Client: The target is a yippee-like protein from Fabaceae: MAELMASRAYCCFKCQNLVAFHDDIVSKDFQASNGRAFLFSHAMNIILGPKEDRQLITGLHTVADVYCSDCGEELGWKYIKAYEETQKYKEGKCVLEKFKIIKGNG

The starting binder is a nanobody: DVQLVESGGGLVQAGGSLRLSCAASGFTYDDATDYWGRQAPGKGREWVSFIIVSLNFTAYASSVKGRFTISRDNAKNTLYLQMNNLKPEDTALYYCAKEVELAPGEYYDSWGQGTQVTVSS

The two are predicted to dock like this:
Amino acid sequence: MAELMASRAYCCFKCQNLVAFHDDIVSKDFQASNGRAFLFSHAMNIILGPKEDRQLITGLHTVADVYCSDCGEELGWKYIKAYEETQKYKEGKCVLEKFKIIKGNG
Amino acid sequence: DVQLVESGGGLVQAGGSLRLSCAASGFTYDDATDYWGRQAPGKGREWVSFIIVSLNFTAYASSVKGRFTISRDNAKNTLYLQMNNLKPEDTALYYCAKEVELAPGEYYDSWGQGTQVTVSS
Repeated sequence: MAELMASRAYCCFKCQNLVAFHDDIVSKDFQASNGRAFLFSHAMNIILGPKEDRQLITGLHTVADVYCSDCGEELGWKYIKAYEETQKYKEGKCVLEKFKIIKGNG
Repeated sequence: DVQLVESGGGLVQAGGSLRLSCAASGFTYDDATDYWGRQAPGKGREWVSFIIVSLNFTAYASSVKGRFTISRDNAKNTLYLQMNNLKPEDTALYYCAKEVELAPGEYYDSWGQGTQVTVSS
């Protein structure tokens, strides 16, 4: 019981603030400039930067950078809008870079 | 509606400093995100720095971190950008903006017309 609960959280790598749960991972197949990233259906304790349109390889998206609410570390980005129909599953979801998060106390 | 007027741009030598101001008038939202953006010739717009006063939070684009400082005088409803150690690649039209989320996922932005900053080598 306790070990399963301990393995379910992801935290900011710098300050260990809780930012996501394992059960909210939608995909582990995302890539950021510095390595692998996970797409989460929900993230918490985050602050969003200004919304920007970015032309990604998968098409035009409106995104905002994601920051840890406690320490201000940049963790990834959030999809605000996807303009290609095949990409709309991303809307409202957050990409967190794997090297920016650590598993919570386990 | 809010109206935003930038000032403080100009021509400066590399290594120099400028301080931009953005005076806001009209209706404003308490929890808006205030930011500075810029647009260099032949390039798209990019945000440079933002502040959320209600959260006491500031952030900077990596290209300006350590050189630029955003601040806000709430009594004067004025946003500032202190730009130090300027480089030729900082040459751009600088504009201030306010962004507010009116409903979940629904954002409204206001922009000023901008002030030109030109950094000579």

How does it sit?

Consultant: Every structure and outcome here is computed rather than measured. Numbering is sequential along each chain. The binder's Tyr35, Trp47 and Phe50 gather around target Pro50, and Trp47 forms a backbone hydrogen bond to target Glu52. CDR2 covers the target's Ile47 and Tyr67, while CDR3 reaches its Lys51 and Ile80.

Client: Call the best design so far the parent. Its Phe57, in CDR2, touches target Ile47, Tyr67 and Gly72. Is the F57Y mutant expected to keep, gain or lose binding?

Consultant: Likely to lose a great deal, with no reliable pose predicted. The added hydroxyl may be hard to accommodate there.

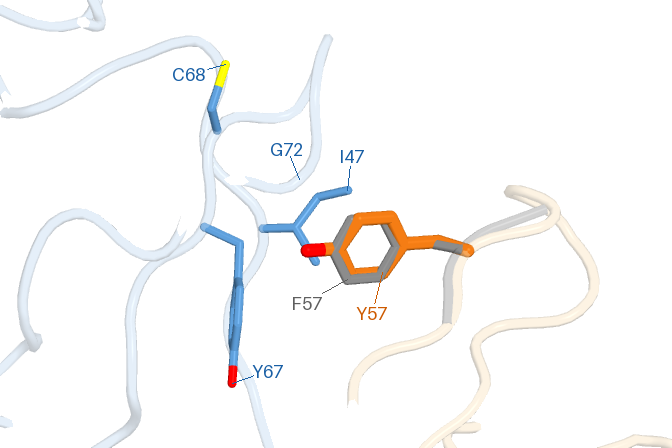
F57Y overlaid on the parent's pose near target Ile47, Tyr67 and Gly72, with the old side chain gray, the new orange and target residues blue. Each close-up shows one of several predicted models, with close polar atoms joined by dashes; some don't hold up in repeat predictions, and the text doesn't count them.

Client: Ile52 in CDR2 grazes target Ile47 and Leu48. Is I52M a gain or a loss?

Consultant: A large predicted loss, again without a dependable pose. Such light contacts don't explain it; perhaps branched isoleucine supports the loop's shape.

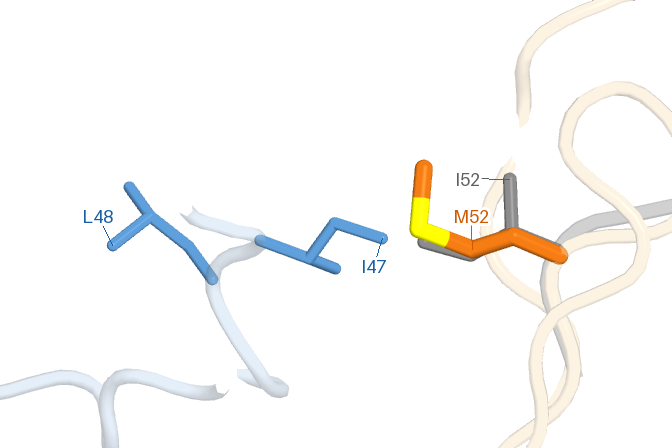
I52M beside target Ile47 and Leu48.

Client: Thr33 in CDR1 has no lasting target contact. In which direction does T33L push binding?

Consultant: Upward, in the prediction, so this mutant becomes the parent. Leu33 rests on target Gly49 and Pro50, probably filling space that the shorter, polar threonine leaves open.

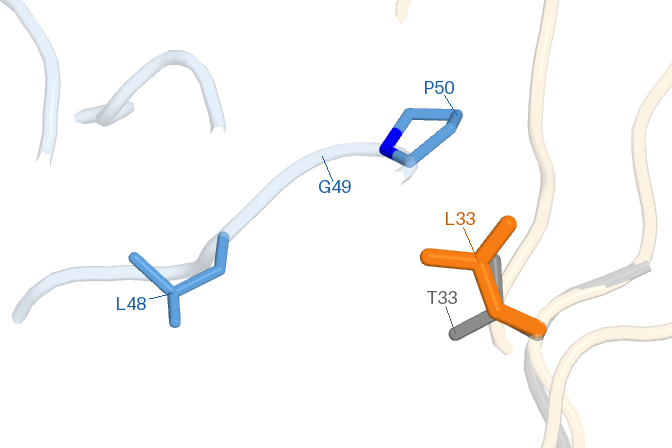
T33L beside target Leu48, Gly49 and Pro50.

Client: L33I+F50N+L55F changes that leucine and two CDR2 residues: Phe50, on target Gly49, Pro50 and Tyr67, and Leu55, on target Ile47. Does binding hold?

Consultant: It is expected to fall sharply, and no credible pose emerges. Losing the central ring is a plausible cause, but the three replacements can't be separated.

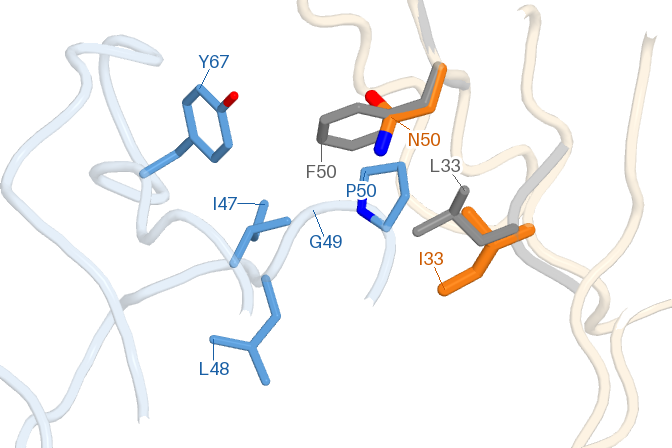
F50N and L33I overlaid on the parent's pose near target Gly49, Pro50 and Tyr67.

Client: Is F50I alone, replacing that same ring, a gain or a loss?

Consultant: A heavy predicted loss, with no trustworthy pose. Hydrophobicity seems insufficient; the target's Pro50 and Tyr67 may need a flat aromatic face.

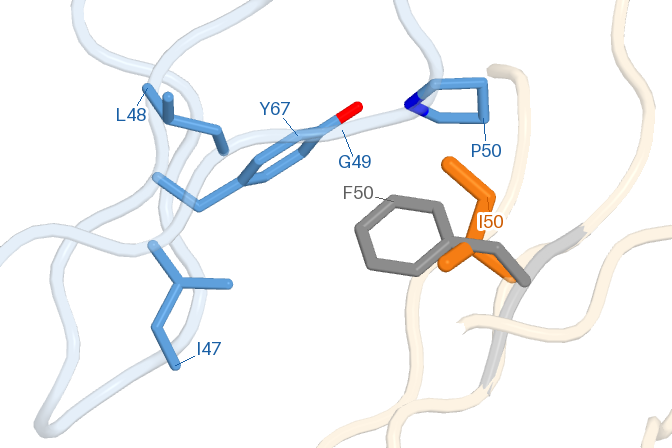
F50I overlaid on the parent's pose near target Gly49, Pro50 and Tyr67.

Client: Tyr107 in CDR3 lies against target Lys51 and Ile80. Which way does Y107F move binding?

Consultant: Upward, as modelled, giving a new parent. Phe107 keeps both contacts, and binder Asp109 gains a salt bridge to target Lys51, though binder Trp47 leaves target Tyr67. A ring without the hydroxyl may better suit isoleucine and lysine's hydrocarbon stem.

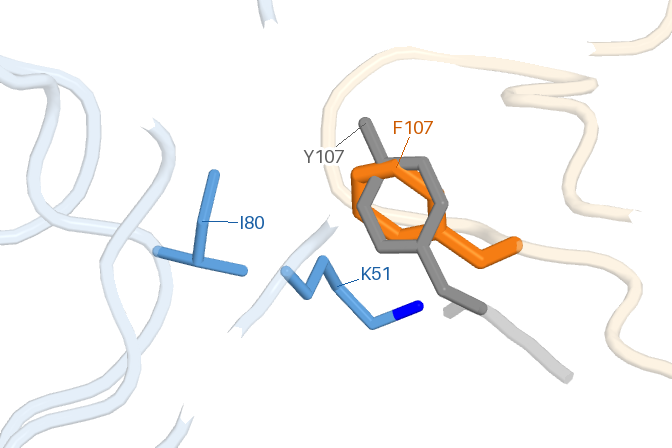
Y107F beside target Lys51 and Ile80.

Client: Binder Leu55 touches target Ile47, and binder Ala59 touches target Tyr67. Glu99 in CDR3 meets target Pro50 and Lys51, bonding to the lysine's backbone and pairing with its charge. Does L55R+A59K+E99Q keep, gain or lose binding?

Consultant: It is predicted to gain, and all three carry forward. Arg55 still touches target Ile47. Lys59 lies along target Tyr67 and Gly72, hydrogen-bonding to the glycine's backbone. Gln99 gives up the salt bridge but bonds to the backbones of target Gly49 and Lys51. The added bonds may help, though no replacement earns the credit alone.

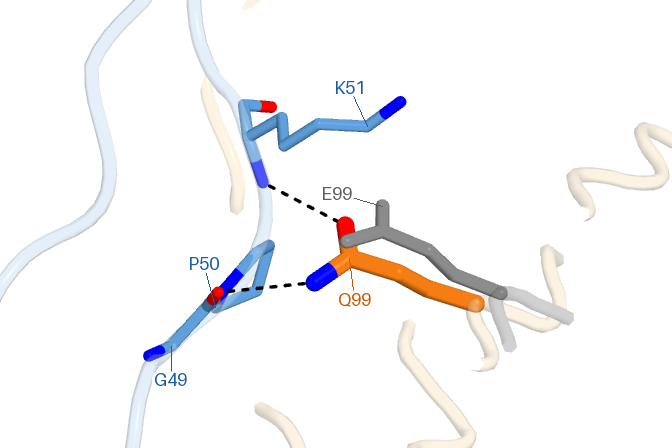
E99Q beside target Gly49, Pro50 and Lys51.

Client: R55M+F57T+D109S alters the binder's arginine on target Ile47, its ring on Ile47, Tyr67 and Gly72, and its salt bridge to Lys51. Gain or loss?

Consultant: A large computed loss. Met55 spreads over target Ile47 and Ser69 through Gly72, but Thr57 has no stable contact, Ser109 only brushes target Lys51, and the bond to target Glu52 disappears. The methionine's reach apparently cannot compensate.

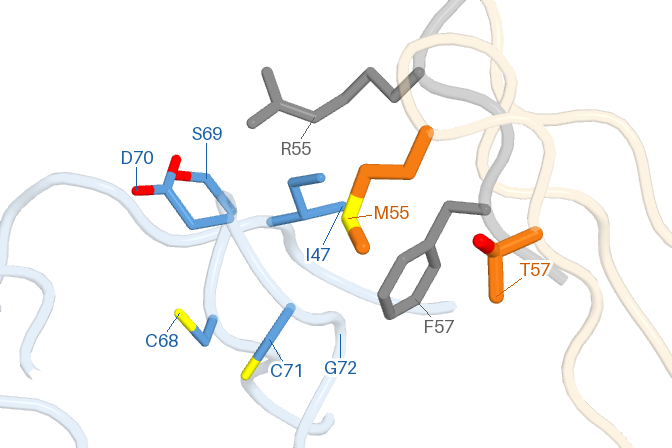
R55M and F57T, with the parent overlaid on the new pose, near target Ile47 and Cys68 through Gly72.

Client: Binder Phe107 sits on target Lys51 and Ile80. Where does the reversal F107Y push binding?

Consultant: Downward, by prediction. Tyr107 adds contact with target Leu48 and a backbone hydrogen bond to Lys51, while binder Gln99 stops nestling against that lysine. The hydroxyl again seems unwelcome, despite the added contacts.

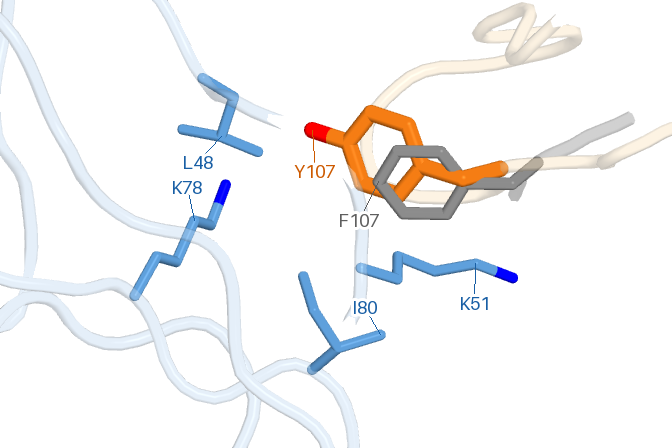
F107Y beside target Leu48, Lys51, Lys78 and Ile80.

Client: Tyr35 in CDR1 touches target Pro50. Does Y35F+F57L+F107Q, which also replaces the rings beside target Gly72 and Ile80, keep binding?

Consultant: It is expected to lose binding. Phe35 stays on target Pro50, Leu57 retains only target Ile47, and Gln107 hydrogen-bonds to target Lys51 but leaves Ile80. Reduced nonpolar coverage is a likely reason.

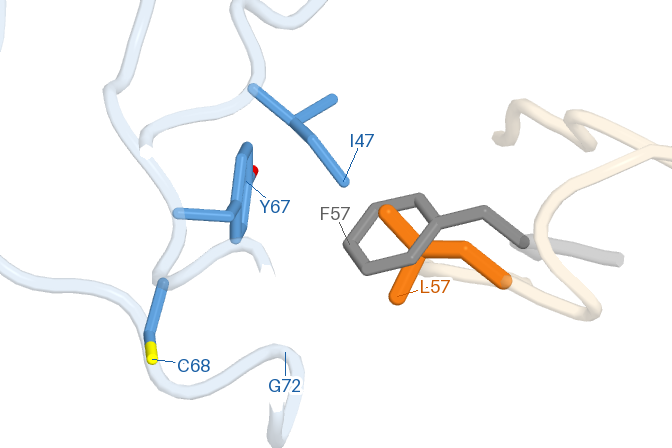
F57L beside target Ile47, Tyr67 and Gly72.

Client: Is F107W, enlarging the ring on target Lys51 and Ile80, a gain or a loss?

Consultant: A predicted wash, so the parent stays. Trp107 keeps both contacts and adds target Leu48, suggesting room for a larger ring but little reward.

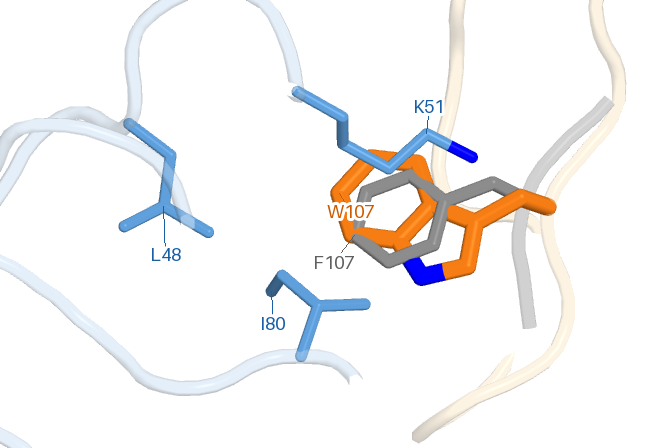
F107W beside target Leu48, Lys51 and Ile80.

Client: In which direction does F107Q alone, replacing that ring, push binding?

Consultant: Downward, as computed. Gln107 merely skims target Leu48, Lys51 and Ile80, and a flexible polar side chain probably covers this patch poorly.

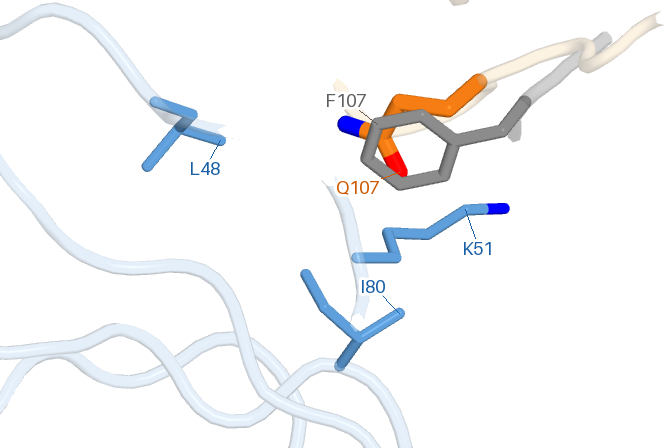
F107Q beside target Leu48, Lys51 and Ile80.

Client: Ala32 in CDR1 has no persistent contact, binder Lys59 holds target Tyr67 and Gly72, and binder Asp109 pairs with target Lys51. What is expected of A32S+K59A+D109S?

Consultant: Weaker predicted binding. Ser32 stays unengaged, Ala59 keeps only target Tyr67, and Ser109 hardly reaches target Lys51. The missing backbone bond, the missing salt bridge or both could be responsible.

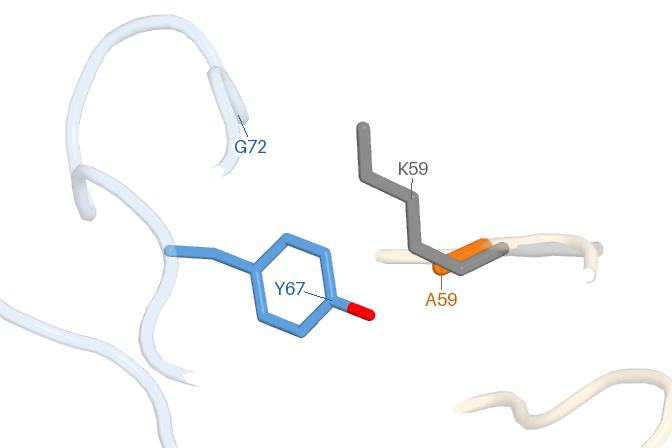
K59A beside target Tyr67 and Gly72.

Client: Is I52E, at the binder position that grazes target Ile47 and Leu48, a gain or a loss?

Consultant: A large predicted loss. The glutamate meets target Ile47 and binder Arg55 bonds to the backbone of target Ser69, but binder Trp47 loses its bond to target Glu52. Since uncharged methionine also fares badly, isoleucine's shape may be what matters.

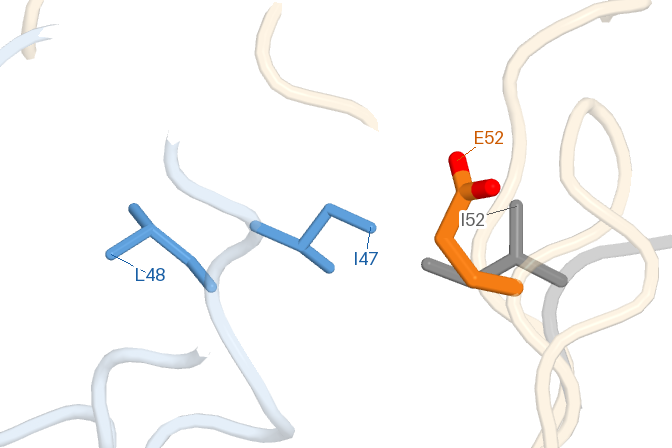
I52E beside target Ile47 and Leu48.

Client: Binder Phe50 covers target Gly49, Pro50 and Tyr67. Which way does F50Y move binding?

Consultant: Steeply downward, in the model. Tyr50 keeps those contacts and hydrogen-bonds to target Tyr67, and binder Glu101 pairs with target Lys78, yet the bond to target Glu52 goes. Accommodating the hydroxyl may shift the interface.

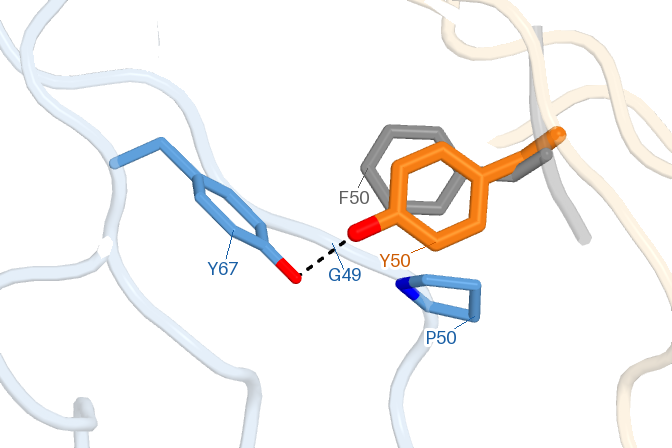
F50Y beside target Gly49, Pro50 and Tyr67.

Client: Binder Lys59 touches target Tyr67 and bonds to the backbone of Gly72. Does K59R keep, gain or lose binding?

Consultant: It is expected to keep it, and the parent stays. Arg59 makes the same contacts, so either long, positive hydrogen-bond donor seems to serve.

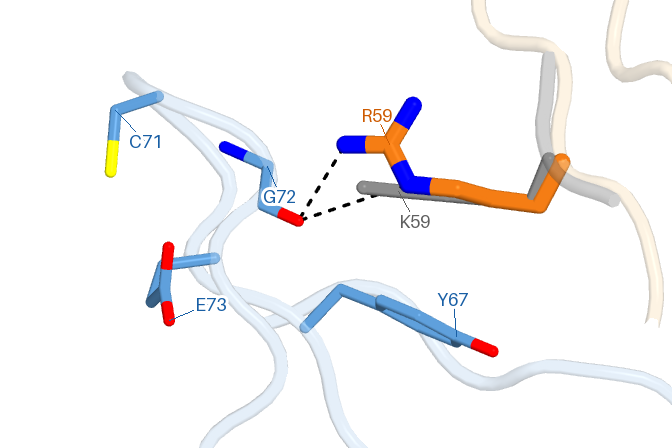
K59R beside target Tyr67, Cys71, Gly72 and Glu73.

Client: Which design comes out best overall?

Consultant: T33L+L55R+A59K+E99Q+Y107F, predicted to bind far better than the start, with a confidently modelled interface: DVQLVESGGGLVQAGGSLRLSCAASGFTYDDALDYWGRQAPGKGREWVSFIIVSRNFTKYASSVKGRFTISRDNAKNTLYLQMNNLKPEDTALYYCAKQVELAPGEFYDSWGQGTQVTVSS

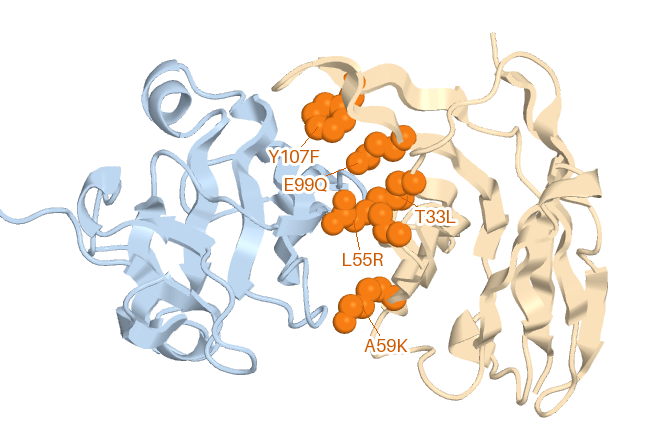
The final complex, with the target pale blue, the binder pale orange and side chains that differ from the start as orange spheres.

Client: What does this target want from a binder?

Consultant: The predictions favor nonpolar cover over its Gly49, Pro50, Ile47 and Tyr67, supplied by the binder's Leu33, Tyr35, Trp47, Phe50 and Phe57, with Ile52 retained beside them. For target Lys51 and Ile80, they favor phenylalanine or tryptophan at binder position 107.

Around that core, the favored designs bond to the target's backbone through Gln99 and lysine or arginine at 59, pair Asp109 with target Lys51, and preserve the bond from Trp47 to target Glu52, though the separate worth of each is uncertain. On the binder, the predictions argue against tyrosine at 50, 57 or 107, replacements that remove those rings, and methionine or glutamate at 52.